# Design review: a nanobody against a Bacteroidota HMA domain

The starting design is a 125-residue nanobody (VHH) that the modelling cannot place with confidence on its target, an HMA domain-containing protein from Bacteroidota. Every structure and outcome here is computed, and none rests on a binding measurement.

Target sequence: MQTKQFQFKTNLNCGNCVSKVQNELDNAPNIQEWSVDTDNPEKILTVTADENAQETIETIVKSKGFLIEII

Starting design: QVQLVETGGGLVQPGGSLRLSCTASGFTIIDYSMNWVRQAPGKGLEWLSGIRKNGGDTYYADSVKGRFTISRDNAKNTLYLQMNSLQPDDTAVYFCAKGGYYRDSSGIYPGGGIWGQGTQVTVSS

Folding the sequences together gives this model.
């Protein structure tokens, strides 16, 4: 499968918020790379992952108590 | 101590080539998915290329496919990015990365992984 870059709006406001999702994102087998721009007002999460990974990403972030909406 | 150090950046003319190196200390790069990302002036971070742990499968963003090649040398614990046919819009700071990251107004921070400090690539006549 091809990889795709996804962008999401989130409420991951700071490094402490990011630390709550980082292990699950880093360990997911269908996610190659991710980043969060906490300086952006929309707290953009950018993910490079298999093209079918959208639900996996959303589930990880929601499971830790954060909001996420694909752009 | 765990560290990534990028080298090989510089000034190059359009159409030129550079090879970036990223040497790891404190961990073995074959055990992890490793990536190259860049930040151009006025833009956010852009993922360029990755190499998957264990099997070594390689992946590229469309913007660099056919021009850039990711590789690694396990004996030297070093990740490479061979960049050919460079153009002015490739000008950026290039980072190698283990795992994800976040940024704020002060800088770029590992989320649970490791980043190097970056190497500047400038493509200009």
């Amino acid at each position: 499968m091809q990889t795709k870059q996804f962008q999401f709006k989130t409420n991951l406001n700071c490094g402490n918020c990011v630390s709550k999702v980082q292990n699950e994102l880093d360990n997911a087998p269908n996610i190659q790379e991710w980043s969060v721009d906490t300086d952006n007002p929309e707290k953009i999460l950018t993910v490079t992952a298999d093209e079918n990974a959208q639900e996996t990403i959303e589930t990880i972030v929601k499971s830790k108590g954060f909001l996420i909406e694909i752009i | 101590q765990v560290q990534l150090v990028e080298t090989g950046g510089g000034l190059v003319q359009p159409g030129g080539s550079l090879r970036l190196s990223c040497t790891a200390s404190g961990f073995t790069i074959i055990d992890y998915s490793m990536n190259w990302v860049r930040q151009a002036p006025g833009k956010g971070l852009e993922w360029l290329s990755g190499i998957r742990k264990n099997g070594g499968d390689t992946y590229y963003a469309d913007s660099v496919k056919g021009r850039f090649t990711i590789s690694r040398d396990n004996a030297k614990n070093t990740l490479y990015l061979q960049m050919n046919s460079l153009q002015p819009d490739d000008t950026a700071v290039y980072f190698c990365a283990k795992g994800g990251y976040y940024r704020d107004s002060s800088g770029i921070y590992p989320g649970g992984g490791i980043w190097g400090q970056g190497t500047q690539v400038t493509v200009s006549s």

Numbering runs sequentially along each chain and follows no antibody scheme. Each variant is built on the incumbent, the best design so far, and judged against it.

## 1. I51R + G111E

Swapping in I51R + G111E is predicted to leave the nanobody a weaker binder. The swaps put charges into CDR2 and CDR3, but neither the start nor the variant has a reliable placement, so contacts cannot explain the result. The starting design remains the incumbent.

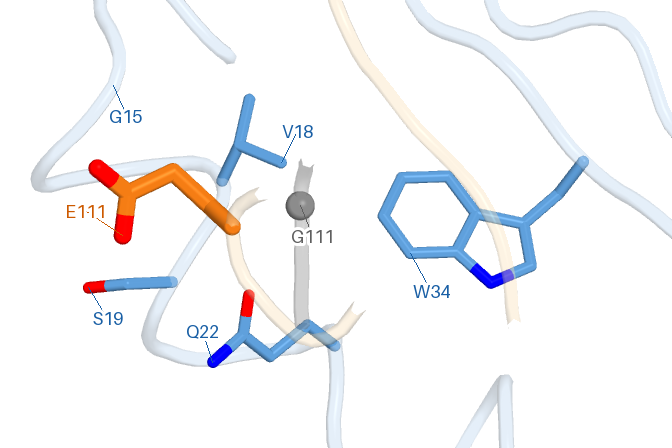
G111E near target G15, V18, S19, Q22 and W34, with the old side chain gray, the new one orange and target residues blue. Here and below, any dashes link polar atoms that lie close in one sampled model; the text counts only contacts that most of the models share.

## 2. I30R + R52Y

After I30R + R52Y, predicted binding improves greatly, and both swaps are carried forward. The nanobody now takes up a defined position, with Y52 in CDR2 lying against the target's strand residues Q32, E33 and T48. A tyrosine ring offers a broad face to the carbon portions of these polar side chains, which may suit them better than a flexible arginine does.

Binder R30 in CDR1 makes no lasting contact. That makes Y52 the likelier contributor, though the swaps are not tested apart.

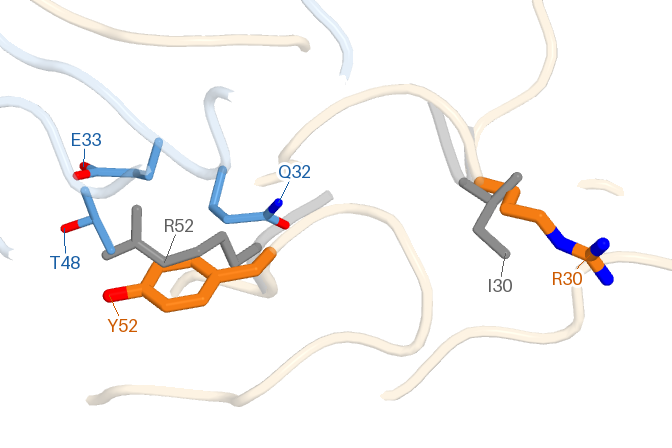
R52Y and I30R with target Q32, E33 and T48, the old binder laid onto the new pose.

## 3. Y52L + Y102I

The Y52L + Y102I variant is one to drop: it is modelled to bind far worse. Binder L52 still meets target Q32 and E33 but loses T48. In CDR3, Y102 spans target G15 and V18 on a helix, V36 on a strand and T38 in a loop, whereas I102 reaches only V18.

Both smaller side chains seem to cover too little surface. New packing between binder Y32 and target N27, and a hydrogen bond from the binder's G112 backbone to target Q22, do not compensate.

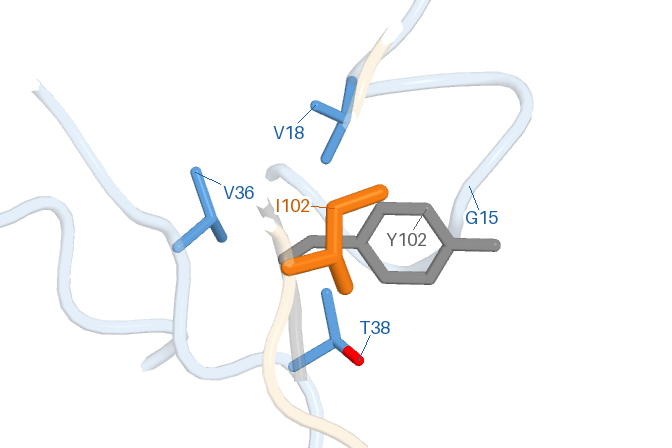
Y102I with target G15, V18, V36 and T38.

## 4. Y32L + Y101D

Against the target, Y32L + Y101D is predicted to perform far worse than the incumbent. Binder Y32 in CDR1 normally rests on target D26 and hydrogen-bonds to N27. Binder Y101 in CDR3 pairs its backbone with those of target W34 and V36 and lies against S35.

The variant has no dependable placement. Leucine cannot supply the tyrosine's hydrogen bond, and aspartate brings negative charge near target E33, so either could be responsible.

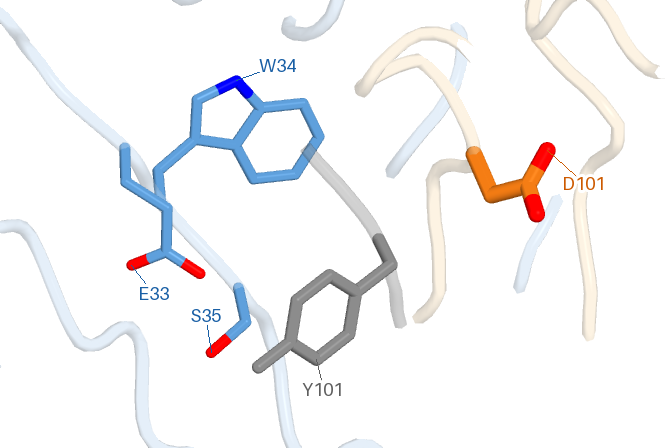
Y101D with target E33, W34 and S35, the variant laid onto the incumbent's pose.

## 5. G111F

Adding G111F should, by prediction, make binding much weaker. Binder G111 in CDR3 only grazes target V18, S19, Q22 and W34, yet with phenylalanine there the complex no longer models convincingly. The space beside the target's helix is probably too tight for a ring.

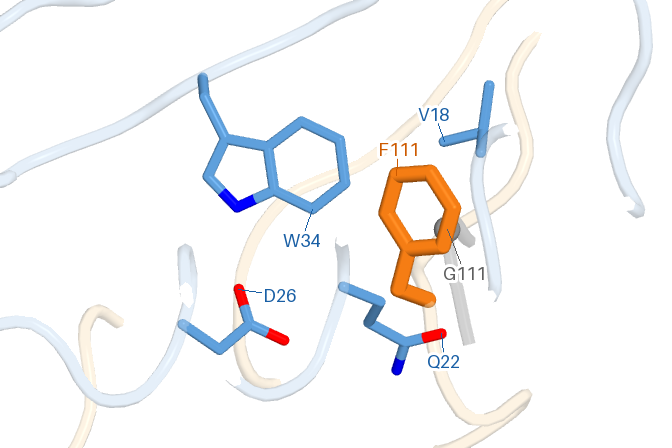
G111F with target V18, Q22, D26 and W34.

## 6. S33A + Y101R

Swapping in S33A + Y101R is expected to leave the nanobody a stronger binder, and both swaps join the incumbent. In CDR1, S33 only skims target Q32 and E33, while A33 settles against E33. Binder R101 keeps the backbone bonds to target W34 and V36 and the contact with S35, and adds a salt bridge to E33.

Both changes thus converge on one glutamate. A methyl group against its side chain and a positive charge at its tip plausibly suit it, but their shares of the gain are unknown.

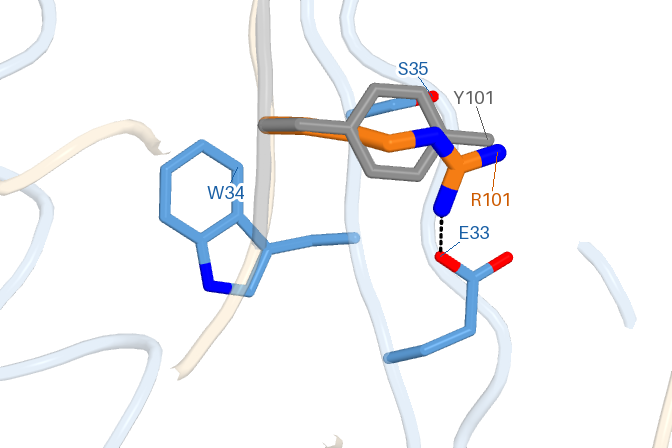
Y101R with target E33, W34 and S35.

## 7. G111A

With G111A, computed binding improves, and the swap is kept. Where glycine makes only glancing contact, binder A111 nestles against target Q22 and W34. The gain comes even though binder Y102 loses its contact with target T38.

Read alongside G111F, this suggests a shallow recess between helix and strand, with room for a methyl group but not a ring. A poor result with a large residue need not rule out a small one.

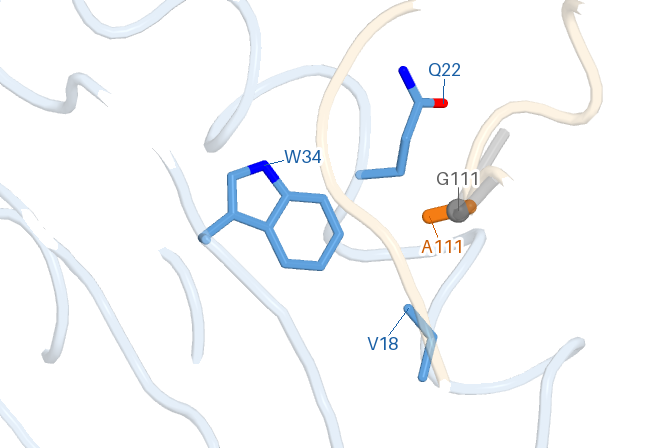
G111A with target V18, Q22 and W34.

## 8. K53W + R103H

The K53W + R103H variant is set aside, with far worse predicted binding. In the incumbent, K53 in CDR2 hydrogen-bonds to the backbone of target D26, A28 and I31 and lies along I31 and Q32. Binder R103 in CDR3 makes backbone bonds with target V36, T38 and D39 and leans on D37.

The variant cannot be placed reliably. Lysine's ammonium group can serve several carbonyls at once, which tryptophan cannot, so that loss is a plausible cause. The histidine may also contribute.

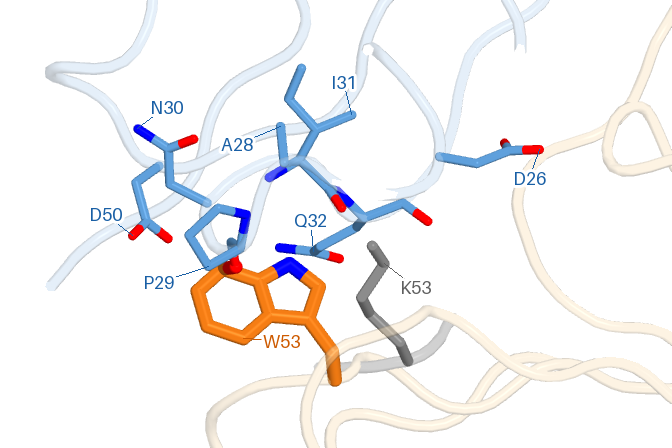
K53W with target D26, A28, P29, N30, I31, Q32 and D50.

## 9. A33M

Against the target, the A33M variant performs worse than the incumbent in the modelling. Binder M33 touches target E33 just as alanine does, so the contacts do not explain the decline. The longer side chain may crowd the area or lose freedom without gaining a partner.

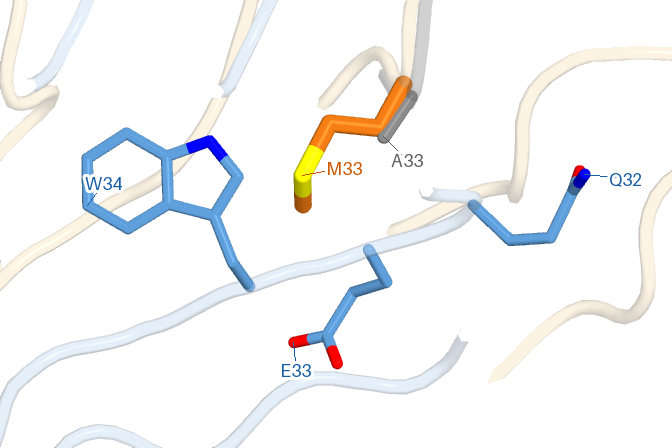
A33M with target Q32, E33 and W34.

## 10. G100S + R103Y

Adding G100S + R103Y is expected to weaken binding sharply. In the incumbent, the backbone of G100 in CDR3 hydrogen-bonds to target D26, and binder R103 follows the target's strand into the next loop. The variant finds no settled position.

Both binder residues work largely through their backbones, so the swaps may disturb the shape of CDR3. Glycine allows conformations that serine disfavors, but this pair does not isolate that effect.

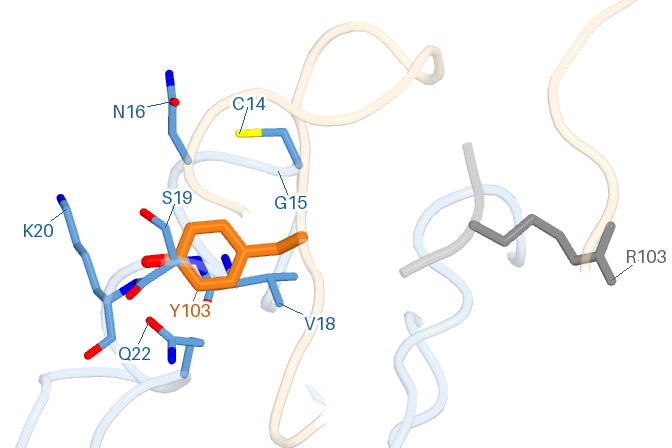
R103Y with target C14, G15, N16, V18, S19, K20 and Q22, the variant laid onto the incumbent's pose.

## 11. N54D + Y102L

Swapping in N54D + Y102L is predicted to leave a much weaker binder. In CDR2, N54 brushes target Q32, while D54 has no steady partner. Binder L102 keeps target V36 and picks up T38 but gives up G15 and V18 on the helix. Binder R103 also loses its backbone bond to target D39, and binder A111 loses target Q22.

The pattern suggests that the Y102 ring helps seat CDR3 against the helix. Adding negative charge opposite an acidic target could carry its own cost.

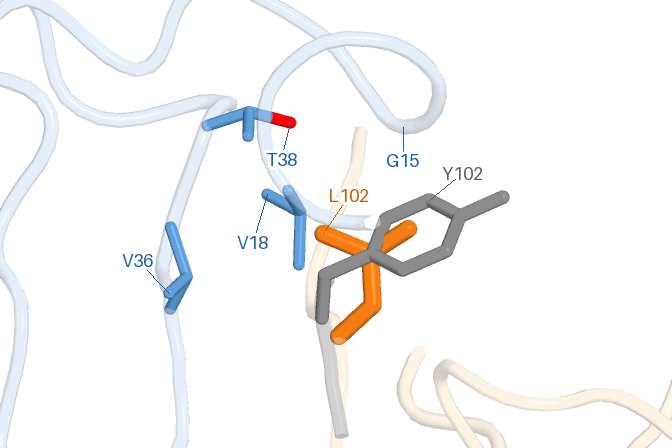
Y102L with target G15, V18, V36 and T38.

## 12. G100R + Y102F

After G100R + Y102F, modelled binding deteriorates severely. The incumbent's G100 bonds to target D26 and its Y102 covers target G15, V18 and V36, but the variant yields no trustworthy complex. Phenylalanine keeps the ring, which makes the bulky arginine in place of glycine the stronger suspect. A role for the tyrosine hydroxyl cannot be excluded.

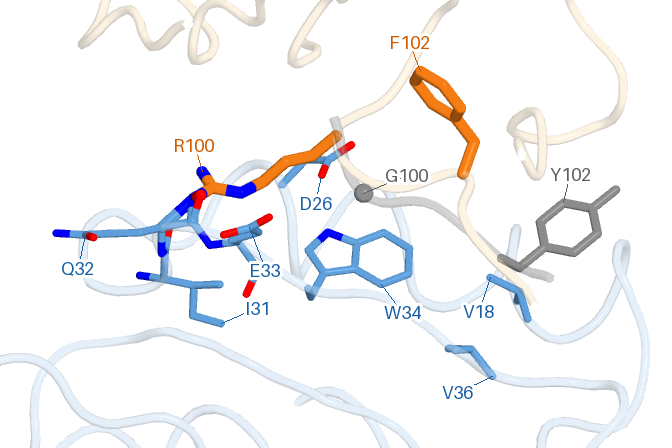
G100R and Y102F with target V18, D26, I31, Q32, E33, W34 and V36.

## 13. N54G + R101Y

The N54G + R101Y variant is dropped, as it is computed to bind worse. Binder G54 loses a faint contact with target Q32. Binder Y101 retains the backbone pairing with target W34 and V36 and the contact with S35, but the salt bridge to E33 disappears.

Together with variant 6, this supports a benefit from positive charge at binder position 101, although a second swap is present both times.

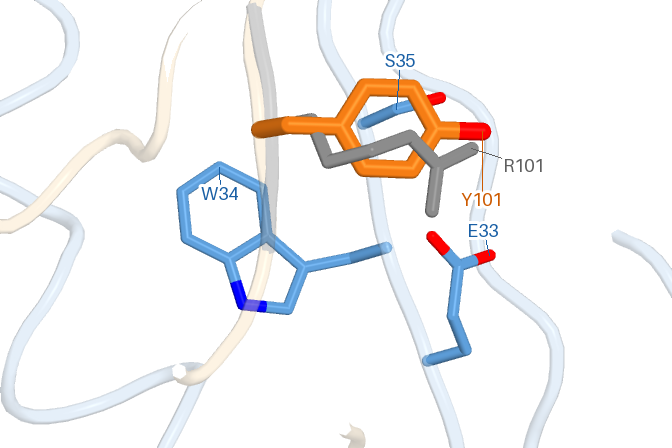
R101Y with target E33, W34 and S35.

## 14. S105H

Against the target, S105H is predicted to perform on par with the incumbent, and it is not carried forward. Serine and histidine at this CDR3 position both just reach target D39. The position appears to lie at the rim of the interface, where a larger side chain fits but has little to engage.

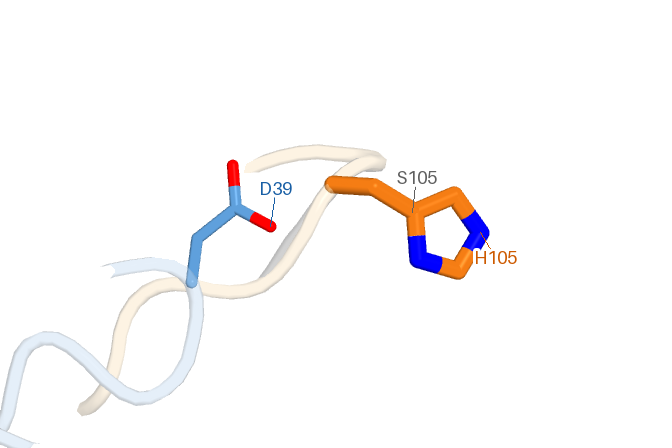
S105H with target D39.

## 15. K53Q + R101G

Adding K53Q + R101G should make binding far weaker, according to the modelling. No clear bound arrangement remains. Glutamine lacks the charged tip that binder K53 offers to the backbone of target D26, A28 and I31. Glycine at binder position 101 cannot form the salt bridge to target E33 and may loosen the segment that pairs with the strand. The two losses cannot be weighed separately.

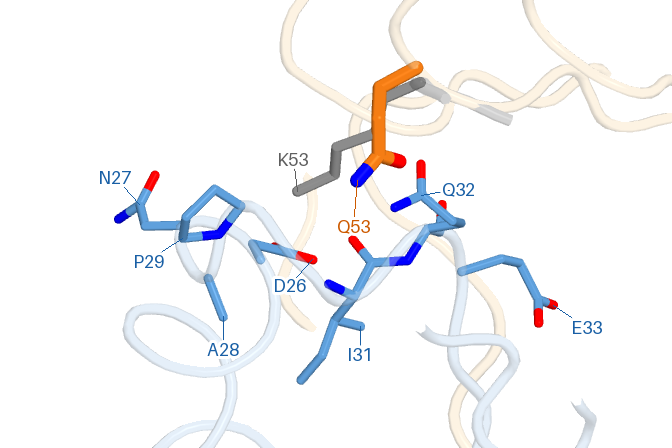
K53Q with target D26, N27, A28, P29, I31, Q32 and E33, the variant laid onto the incumbent's pose.

## 16. Y32W + R101S

Swapping in Y32W + R101S is expected to leave the nanobody a far weaker binder. Its placement becomes uncertain. Tryptophan is bulkier than binder Y32 and lacks its hydroxyl, so it may fit poorly against target D26 and N27. Serine could in principle keep binder R101's backbone bonds, but not its salt bridge to target E33. Either swap, or both, may account for the result.

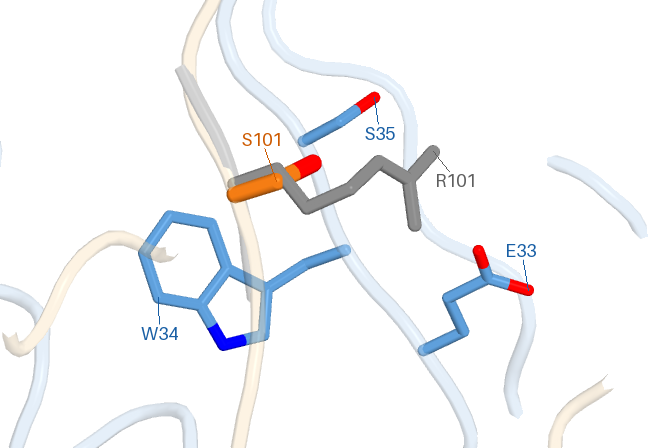
R101S with target E33, W34 and S35.

## 17. A33R + D104T

After A33R + D104T, predicted binding deteriorates greatly, and the incumbent stands. Binder A33 sits against target E33, and D104 in CDR3 lightly touches target T38 and D39. The variant has no reliable fit.

An arginine beside a glutamate looks attractive, but A33M already suggests that this position has little room for a long side chain. D104T may also matter by altering the shape of CDR3.

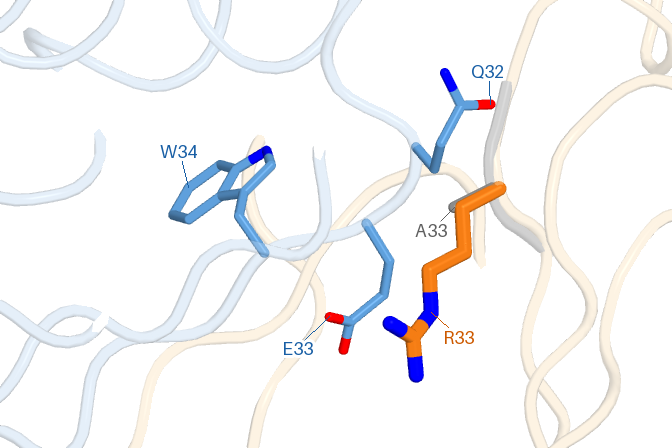
A33R with target Q32, E33 and W34, the variant laid onto the incumbent's pose.

## The resulting design

The best design is variant 7, which carries I30R + S33A + R52Y + Y101R + G111A. It is predicted to bind far better than the start, and its interface is modelled with confidence.

Final sequence: QVQLVETGGGLVQPGGSLRLSCTASGFTIRDYAMNWVRQAPGKGLEWLSGIYKNGGDTYYADSVKGRFTISRDNAKNTLYLQMNSLQPDDTAVYFCAKGGRYRDSSGIYPAGGIWGQGTQVTVSS

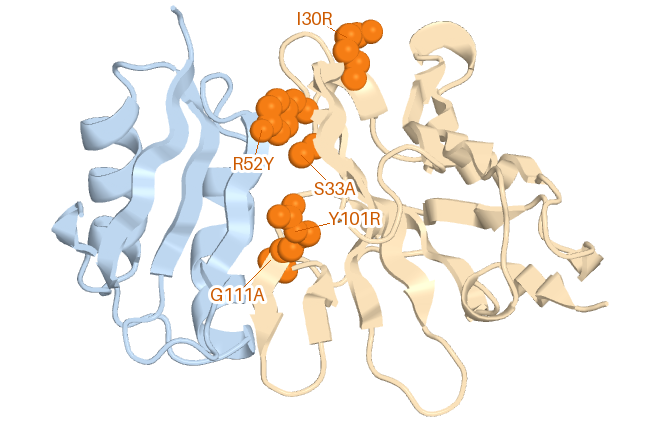
The whole final complex, with the target pale blue, the binder pale orange and the side chains that differ from the start as orange spheres.

## What this target wants

The predictions favor a CDR3 that runs along the target's strand and following loop, with binder residues 101 and 103 making backbone bonds to target W34, V36, T38 and D39. Arginine is the favored residue at 101, where it also reaches target E33. Binder Y102 bridges helix and strand, and A111 supplies a small nonpolar group against target Q22 and W34. Binder G100 and R103 are best retained, though they are changed only in paired swaps.

In the other loops, the favored design uses Y32 against target D26 and N27, Y52 across target Q32, E33 and T48, and K53 to bond with the backbone at the end of the target's helix. Target E33 is a hub, also met by the binder's small A33 and by its Y59, which hydrogen-bonds to it and is never varied.

The predictions argue most directly against bulk at binder positions 33 and 111. Paired swaps also warn against replacing the binder's interface tyrosines at 32, 52 and 102, removing the positive charge at 53 or 101, or adding a side chain at 100.